The target is the DUF4176 domain-containing protein from Mesobacillus foraminis.

Target sequence: MEKDQTLLPIGTVVSLNNLNQPMMIYGRMQTQNGAESIWDYVGCPYPLGFISKEYNVFFDHKQIEAVLFKGYESPQEQELSEALSSELARFRNKDV

Starting binder sequence: GFSLEDLGAVIAEAADQNLSGEEIRRRARDFLREQRRRAKSPRMKRYIAALIRIAKVIDRLGIFEGLRRN

Predicted starting complex, target first:
């Protein structure tokens, strides 16, 4: 993730390159079912919202086509977002 | 194995007991430490270690203090 790739805040709505359904981010830095993959985000369908895990989409920042609405950026969110971004970078560097 | 749903259950249980945000965060950290000890995969141990470091940030931020509101 490059310099301007601090993770987007919870509540952000995005369009993805490979999906016509807009997604709202409700989780970050998560694994899927104990799998080896760690994802930047997990989203639920917008505007329907969370229905069940089967409608969730896990994705990385590079898959985002556009940010349709940026979530609320409190000082606490910004600090948490920076920490999560740092941990993801650290985790992925060890993989190499 | 470890799952974030299990961590969420720990947090929810502590909130149901009207524990302070400080105690909720402590229980979450203790759960994560135990899960790291039990994890069989070095990659999973590293992920849980990252979560423990995030939990320390959450502790500094005071998150969960509002769950006990009367």
């Amino acid at each position: 993730m490059e310099k301007d790739q601090t993770l987007l805040p919870i509540g952000t709505v995005v369009s993805l390159n490979n999906l016509n359904q807009p997604m709202m981010i409700y989780g970050r830095m998560q694994t899927q079912n104990g799998a080896e993959s760690i994802w930047d985000y997990v989203g639920c369908p917008y505007p329907l919202g969370f229905i069940s895990k089967e409608y969730n989409v896990f994705f990385d920042h590079k898959q985002i086509e556009a940010v349709l609405f940026k979530g609320y950026e409190s000082p606490q969110e910004q600090e948490l977002s920076e920490a999560l971004s740092s941990e993801l970078a650290r985790f992925r560097n060890k993989d190499v | 194995g470890f799952s974030l749903e299990d961590l969420g259950a720990v947090i929810a249980e502590a909130a149901d007991q009207n524990l302070s945000g400080e105690e909720i965060r402590r229980r979450a950290r203790d759960f994560l430490r135990e899960q790291r000890r039990r994890a069989k995969s070095p990659r999973m141990k590293r992920y849980i270690a990252a979560l423990i470091r995030i939990a320390k940030v959450i502790d500094r931020l005071g998150i969960f203090e509002g769950l006990r509101r009367n």

Nothing was tested in the laboratory, so all structures and effects on binding are computed predictions.

The first variant changes the binder by Tyr47His and Val57Ser. Tyr47 hydrogen-bonds to the backbone of target Met29 and lies against Met29, Thr31, Ile38 and Phe91, while Val57 touches target Ala83. The variant is predicted to bind much more weakly than the starting design, which remains the reference. No reliable bound structure emerges. Both replacements are smaller and more polar, so lost hydrophobic contact is a plausible cause.

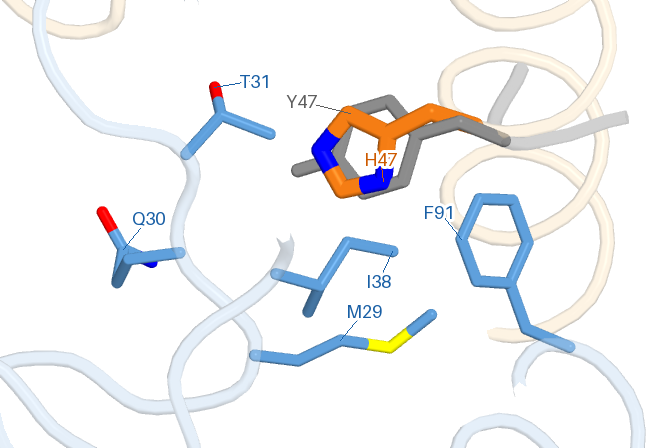
Tyr47His near target Met29, Thr31, Ile38 and Phe91, with the old side chain gray, the new one orange and target residues blue. Throughout, dashed lines are the polar contacts of just the one model drawn; the text follows the consensus of the predictions, so the two can differ.

Glu5Asp and Ser20Thr alter a binder glutamate that forms a salt bridge with target Lys53 and a loop serine with no lasting target contact. Predicted binding is essentially unchanged, and neither is kept. Asp5 retains the salt bridge, suggesting that the shorter acid still reaches the lysine.

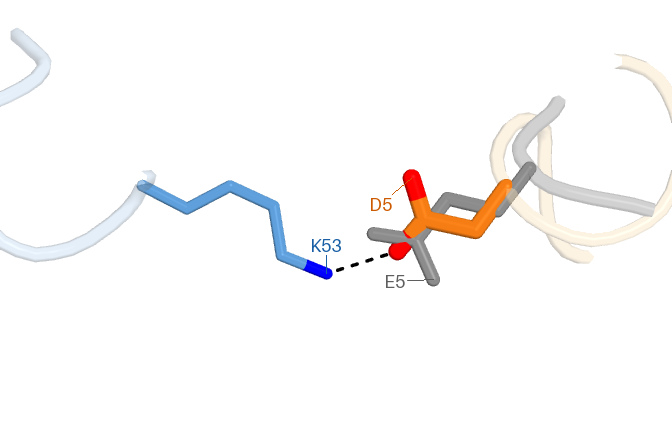
Glu5Asp beside target Lys53.

Ala50Ser, Leu51Tyr and Val57Leu affect the binder's third helix, where the original residues touch target Glu87, Met29 and Ala83, respectively. Together they are predicted to be severely damaging. The complex cannot be modelled with confidence. Each side chain grows, which may crowd a closely fitting helix face, but their effects cannot be separated.

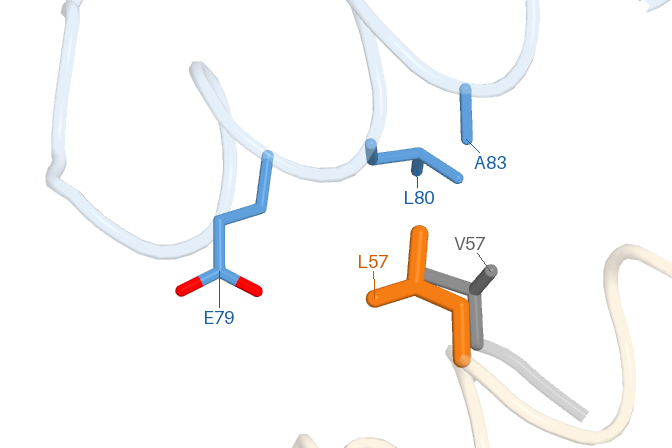
Val57Leu with target Glu79, Leu80 and Ala83.

The next variant combines Ile54Phe and Leu61Val. Binder Ile54 rests against target Ala83, Leu84 and Glu87, and Leu61 against target Gln76 and Glu79. The pair is predicted to weaken binding greatly, and the binder's placement becomes uncertain. A rigid ring may fit poorly in the isoleucine's space, while valine has less reach than leucine and is less suited to a helix.

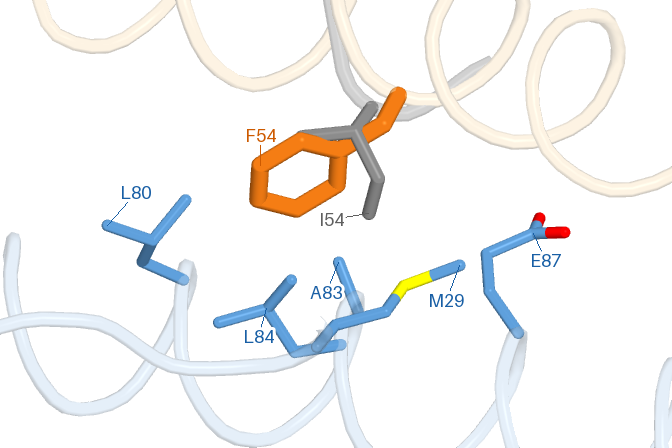
Ile54Phe among target Met29, Leu80, Ala83, Leu84 and Glu87.

Gln17Arg changes a first-helix binder residue with no persistent target contact, and Ile58Met changes one that only grazes target Leu80. This variant is predicted to bind more tightly and becomes the reference. Arg17 makes no regular contact and Met58 still only brushes Leu80, so the contacts do not explain the gain.

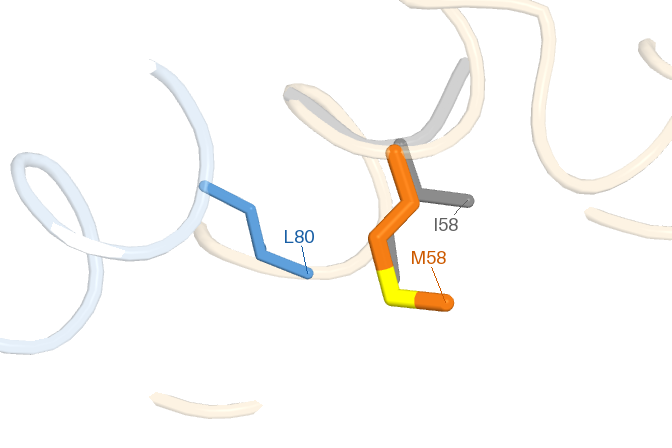
Ile58Met beside target Leu80.

Leu4Tyr and Ser41Met replace a binder leucine that touches target Gln30 and a loop serine with no stable contact. Both are predicted to be tolerated, without benefit, and are not retained. Tyr4 adds contact with target Thr31 and a hydrogen bond to its backbone, and Met41 grazes target Glu36. These gains may be offset elsewhere: binder Arg43 and Arg46 lose their salt bridges to target Asp95, and binder Leu51 leaves target Met29.

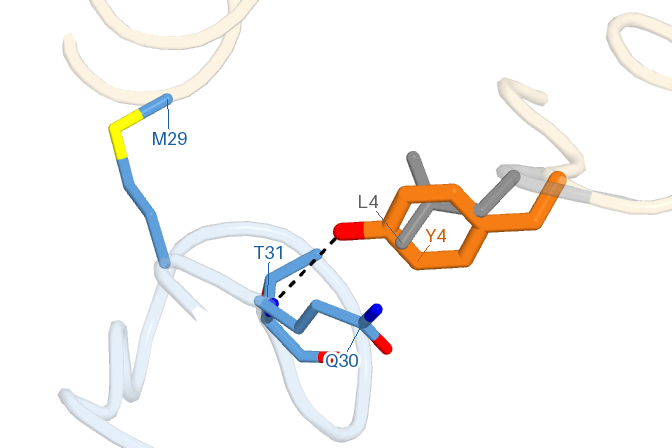
Leu4Tyr with target Met29, Gln30 and Thr31.

Met44Gln, Arg46Asp and Leu61Ile all fall on the binder's third helix. Met44 grazes target Ala35; Arg46 lies against target Phe91 and Lys94 and pairs with Asp95; Leu61 touches target Glu79 and Leu80. The variant is predicted to bind about as well as the reference, which stands. Gln44 settles against Ala35, Ile61 meets target Gln76 and Glu79, and Asp46 forms a salt bridge with Lys94. Having both a basic and an acidic target residue nearby probably lets position 46 reverse its charge.

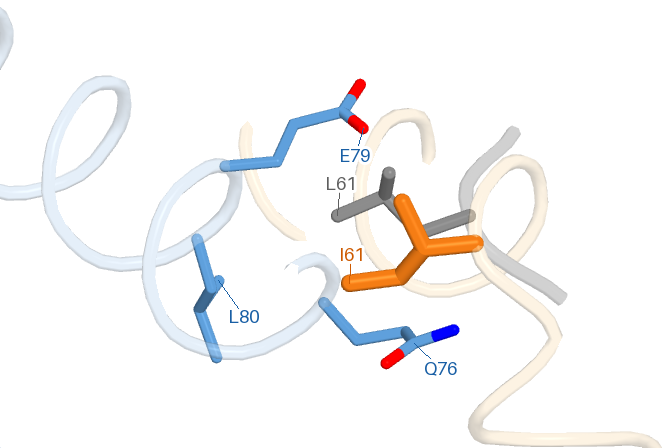
Leu61Ile with target Gln76, Glu79 and Leu80.

Arg43Leu, Tyr47Leu and Arg53Asp are introduced together. Binder Arg43 hydrogen-bonds to the backbone of target Glu36, touches Phe91 and pairs with Asp95. Tyr47 bonds to the target's Met29 backbone, and Arg53 pairs with target Glu87 near Arg90. The set is predicted to weaken binding sharply, leaving no trustworthy model of the complex. The leucine side chains cannot make those polar bonds, and Asp53 would face another acid, so any of the changes could contribute.

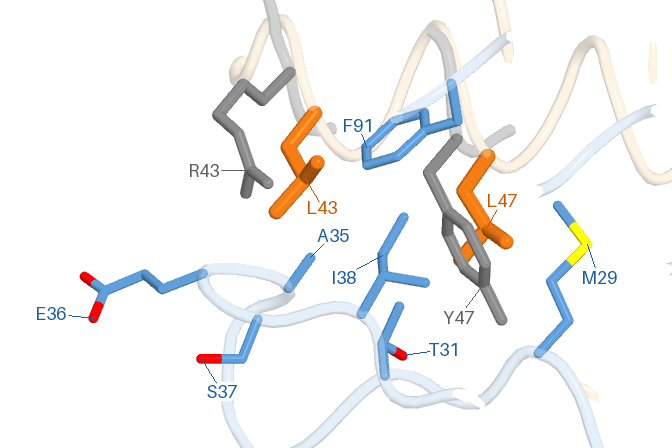
Arg43Leu and Tyr47Leu with target Met29, Thr31, Glu36, Ile38 and Phe91.

Arg46Trp and Ala50Glu replace the binder arginine that contacts target Phe91, Lys94 and Asp95 and the alanine that sits against target Glu87. Much weaker binding is predicted, with no dependable bound arrangement. Glu50 would bring bulk and like charge close to Glu87, and tryptophan cannot form a salt bridge with either charged neighbour of position 46.

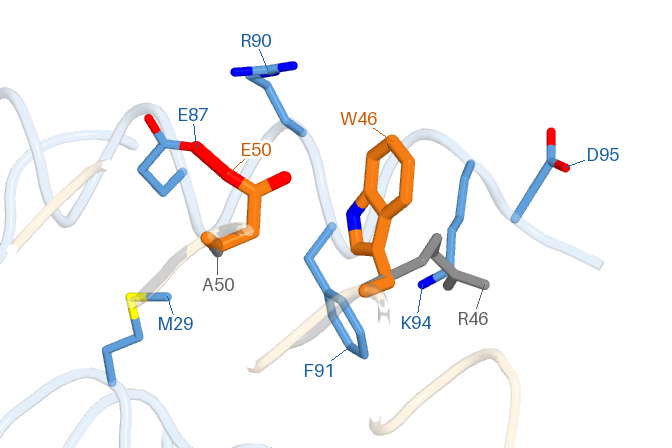
Arg46Trp and Ala50Glu with target Glu87, Phe91, Lys94 and Asp95.

Ile54Arg is paired with Leu61Val, changing the binder residues that cover target Ala83, Leu84 and Glu87, and Glu79 and Leu80, respectively. The combination is predicted to be highly damaging. Arg54 contacts target Met29 and Leu84, binder Leu51 loses Met29, and Val61 meets target Gln76 and Glu79. A long, charged side chain probably suits this largely nonpolar patch poorly, although Leu61Val accompanies both changes at position 54 and may share responsibility.

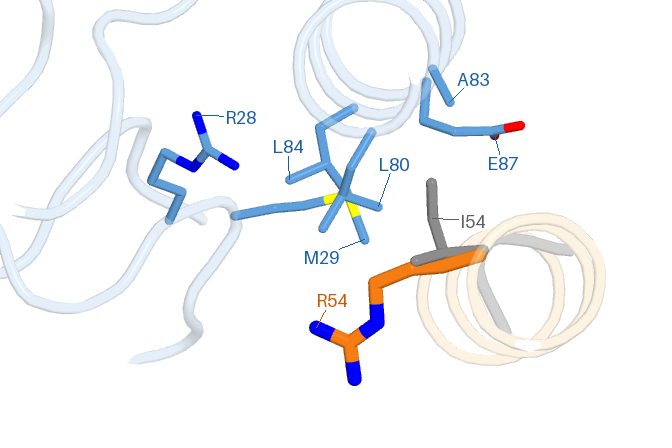
Ile54Arg among target Met29, Leu80, Ala83, Leu84 and Glu87.

In the binder's first helix, Leu4Val and Glu5Met alter the contact with target Gln30 and the salt bridge to target Lys53. The changes are predicted to be tolerated but bring no gain and are dropped. Val4 still touches Gln30, whereas Met5 has no consistent partner. The salt bridge thus appears dispensable, perhaps because water competes for the charges.

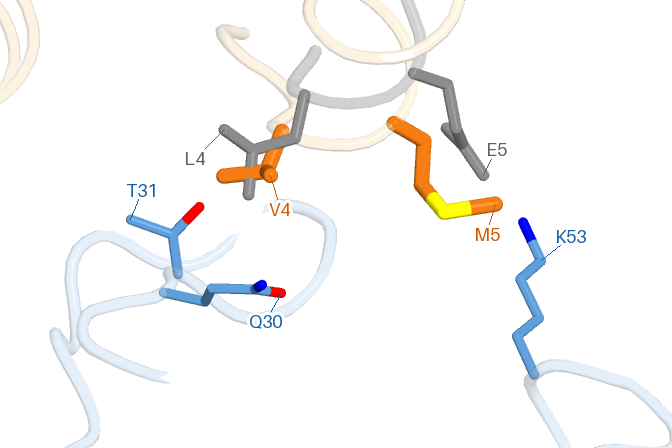
Leu4Val and Glu5Met with target Gln30, Thr31 and Lys53.

Arg46Glu and Ala50Gly revisit the binder arginine paired with target Asp95 and the alanine against target Glu87. Predicted binding stays level, and the reference is unchanged. Glu46 keeps contact with target Phe91 and switches its salt bridge to Lys94, as aspartate did. Gly50 only skims target Met29 and Glu87, suggesting that small size matters more here than the methyl group's contact.

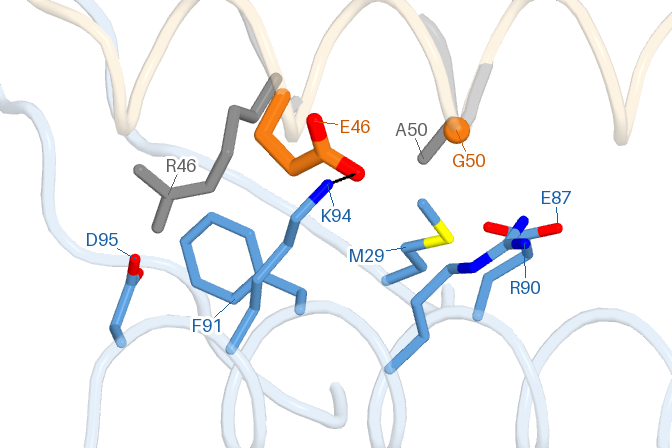
Arg46Glu and Ala50Gly with target Glu87, Phe91, Lys94 and Asp95.

Arg43Glu and Tyr47Asn change the binder residues that hydrogen-bond to the target backbone at Glu36 and Met29. This variant is predicted to bind far more weakly. It yields no credible complex. Glutamate may be repelled by target Glu36 and Asp95, and asparagine is probably too small to replace the tyrosine ring.

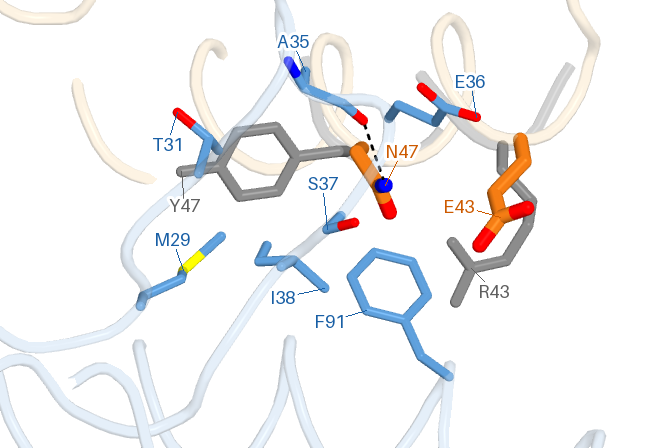
Tyr47Asn and Arg43Glu with target Met29, Thr31, Glu36, Ile38 and Phe91.

Glu5Asp is next combined with Leu61Ser, affecting the binder's salt bridge to target Lys53 and its contact with target Glu79 and Leu80. The pair is predicted to weaken binding. Asp5 keeps the bridge, while Ser61 trades the leucine's packing for a hydrogen bond to Glu79. Since Glu5Asp appeared neutral earlier, lost nonpolar contact at position 61 is the likelier cause.

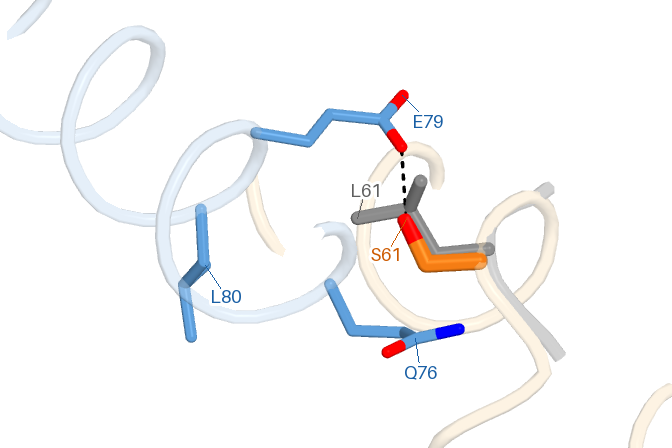
Leu61Ser with target Gln76, Glu79 and Leu80.

Another variant joins Glu5Asp with Ala15Val and Glu22Arg. Binder Glu5 pairs with target Lys53, while Ala15 in the first helix and Glu22 in the second have no sustained target contact. The set is predicted to be advantageous, and all three changes enter the reference. Asp5 preserves the bridge and binder Met44 gains contact with target Glu36, but Val15 and Arg22 remain unengaged. An indirect effect on the binder's fold or charge is possible, though no single change can be credited.

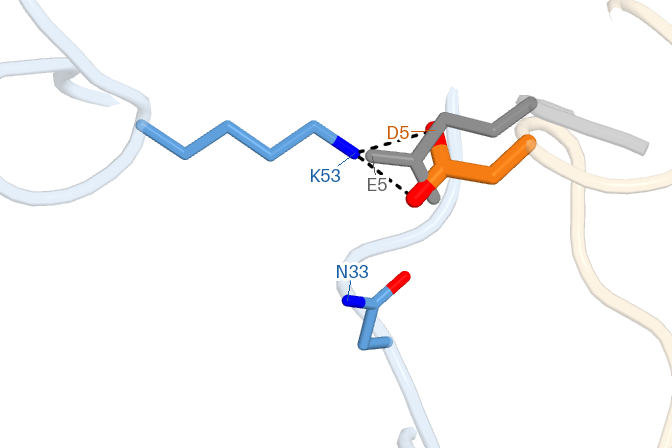
Glu5Asp with target Asn33 and Lys53.

Arg46Tyr and Tyr47Lys replace the binder arginine bridging to target Asp95 and the tyrosine lying against target Met29, Thr31, Ile38 and Phe91. A large loss of binding is predicted. Tyr46 touches target Phe91 and Lys94 but forms no salt bridge. Lys47 hydrogen-bonds to target Thr31 and the Ala35 backbone, yet loses Met29 entirely. The new bonds apparently cannot compensate for the lost interactions.

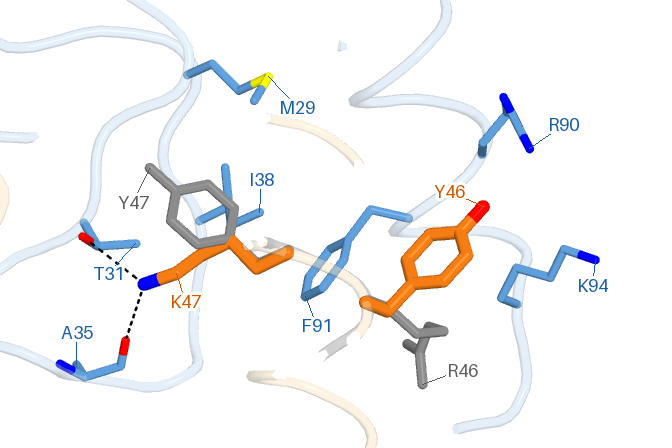
Tyr47Lys and Arg46Tyr with target Met29, Thr31, Ala35, Phe91 and Lys94.

Leu4Tyr and Leu61Tyr enlarge two binder leucines. Leu4 touches target Gln30; Leu61 touches target Glu79 and Leu80 and makes a backbone hydrogen bond to Gln76. The variant is predicted to bind much more weakly. Tyr4 again bonds to the target's Thr31 backbone. Tyr61 hydrogen-bonds to Glu79 but loses Leu80 and Gln76, and binder Arg60 loses its salt bridge to Glu79. Leu4Tyr was tolerated before, which points to a poor fit at position 61.

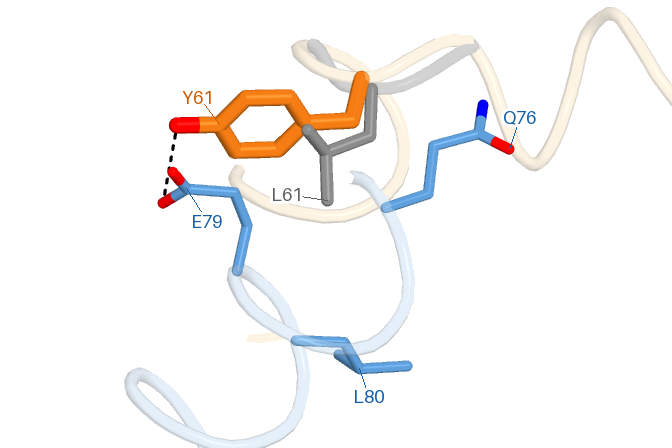
Leu61Tyr with target Gln76, Glu79 and Leu80.

Arg17Phe and Lys40Thr, at binder positions without regular target contact, accompany Leu61Ser, which replaces the leucine against target Glu79 and Leu80. Together they are predicted to weaken binding substantially. Ser61 again exchanges packing for a hydrogen bond to Glu79. The loss is larger than with the earlier Leu61Ser variant, so Phe17 or Thr40 may contribute, though neither engages the target.

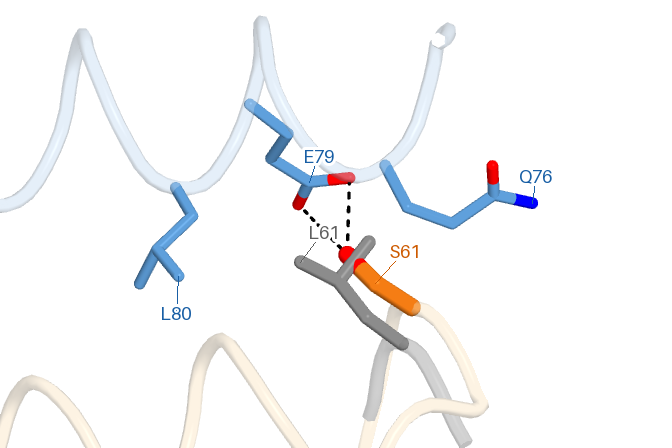
Leu61Ser beside target Gln76, Glu79 and Leu80.

The best design overall carries Glu5Asp, Ala15Val, Gln17Arg, Glu22Arg and Ile58Met. It has a confidently modelled interface and is predicted to bind much more tightly than the starting design.

Final sequence: GFSLDDLGAVIAEAVDRNLSGREIRRRARDFLREQRRRAKSPRMKRYIAALIRIAKVMDRLGIFEGLRRN

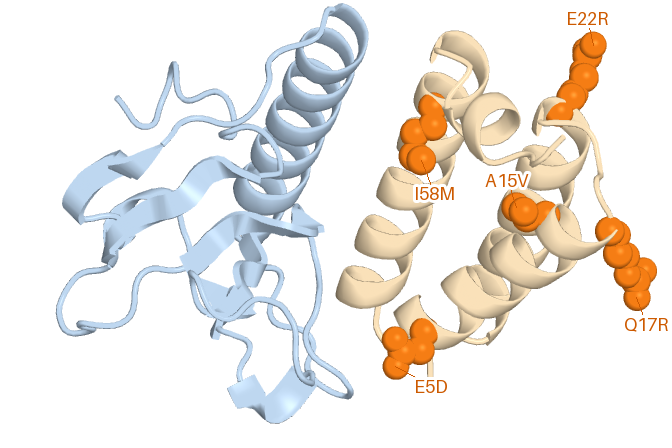
The final complex, with the target pale blue, the binder pale orange and side chains that differ from the start as orange spheres.

For this target, the predictions favor preserving the contact face of the binder's third helix, with the caveat that every variant combines changes. They favor tyrosine at 47, bonded to the target's Met29 backbone, and aliphatic residues along the target helix: isoleucine at 54, valine at 57 and leucine or isoleucine at 61, with Leu51 against Met29. Position 50 appears to need alanine or glycine. Binder Arg43, Arg53 and Arg60 complement target Asp95, Glu87 and Glu79, while position 46 accepts either charge and positions 4 and 5 are permissive.

The predictions argue against replacing Tyr47, placing aromatics at 46, 54 or 61, putting acids at 43, 50 or 53, or trading nonpolar contact at 61 for a hydrogen bond. The predicted gains come from leaving the central contacts intact and changing residues at the edge of the interface or away from it.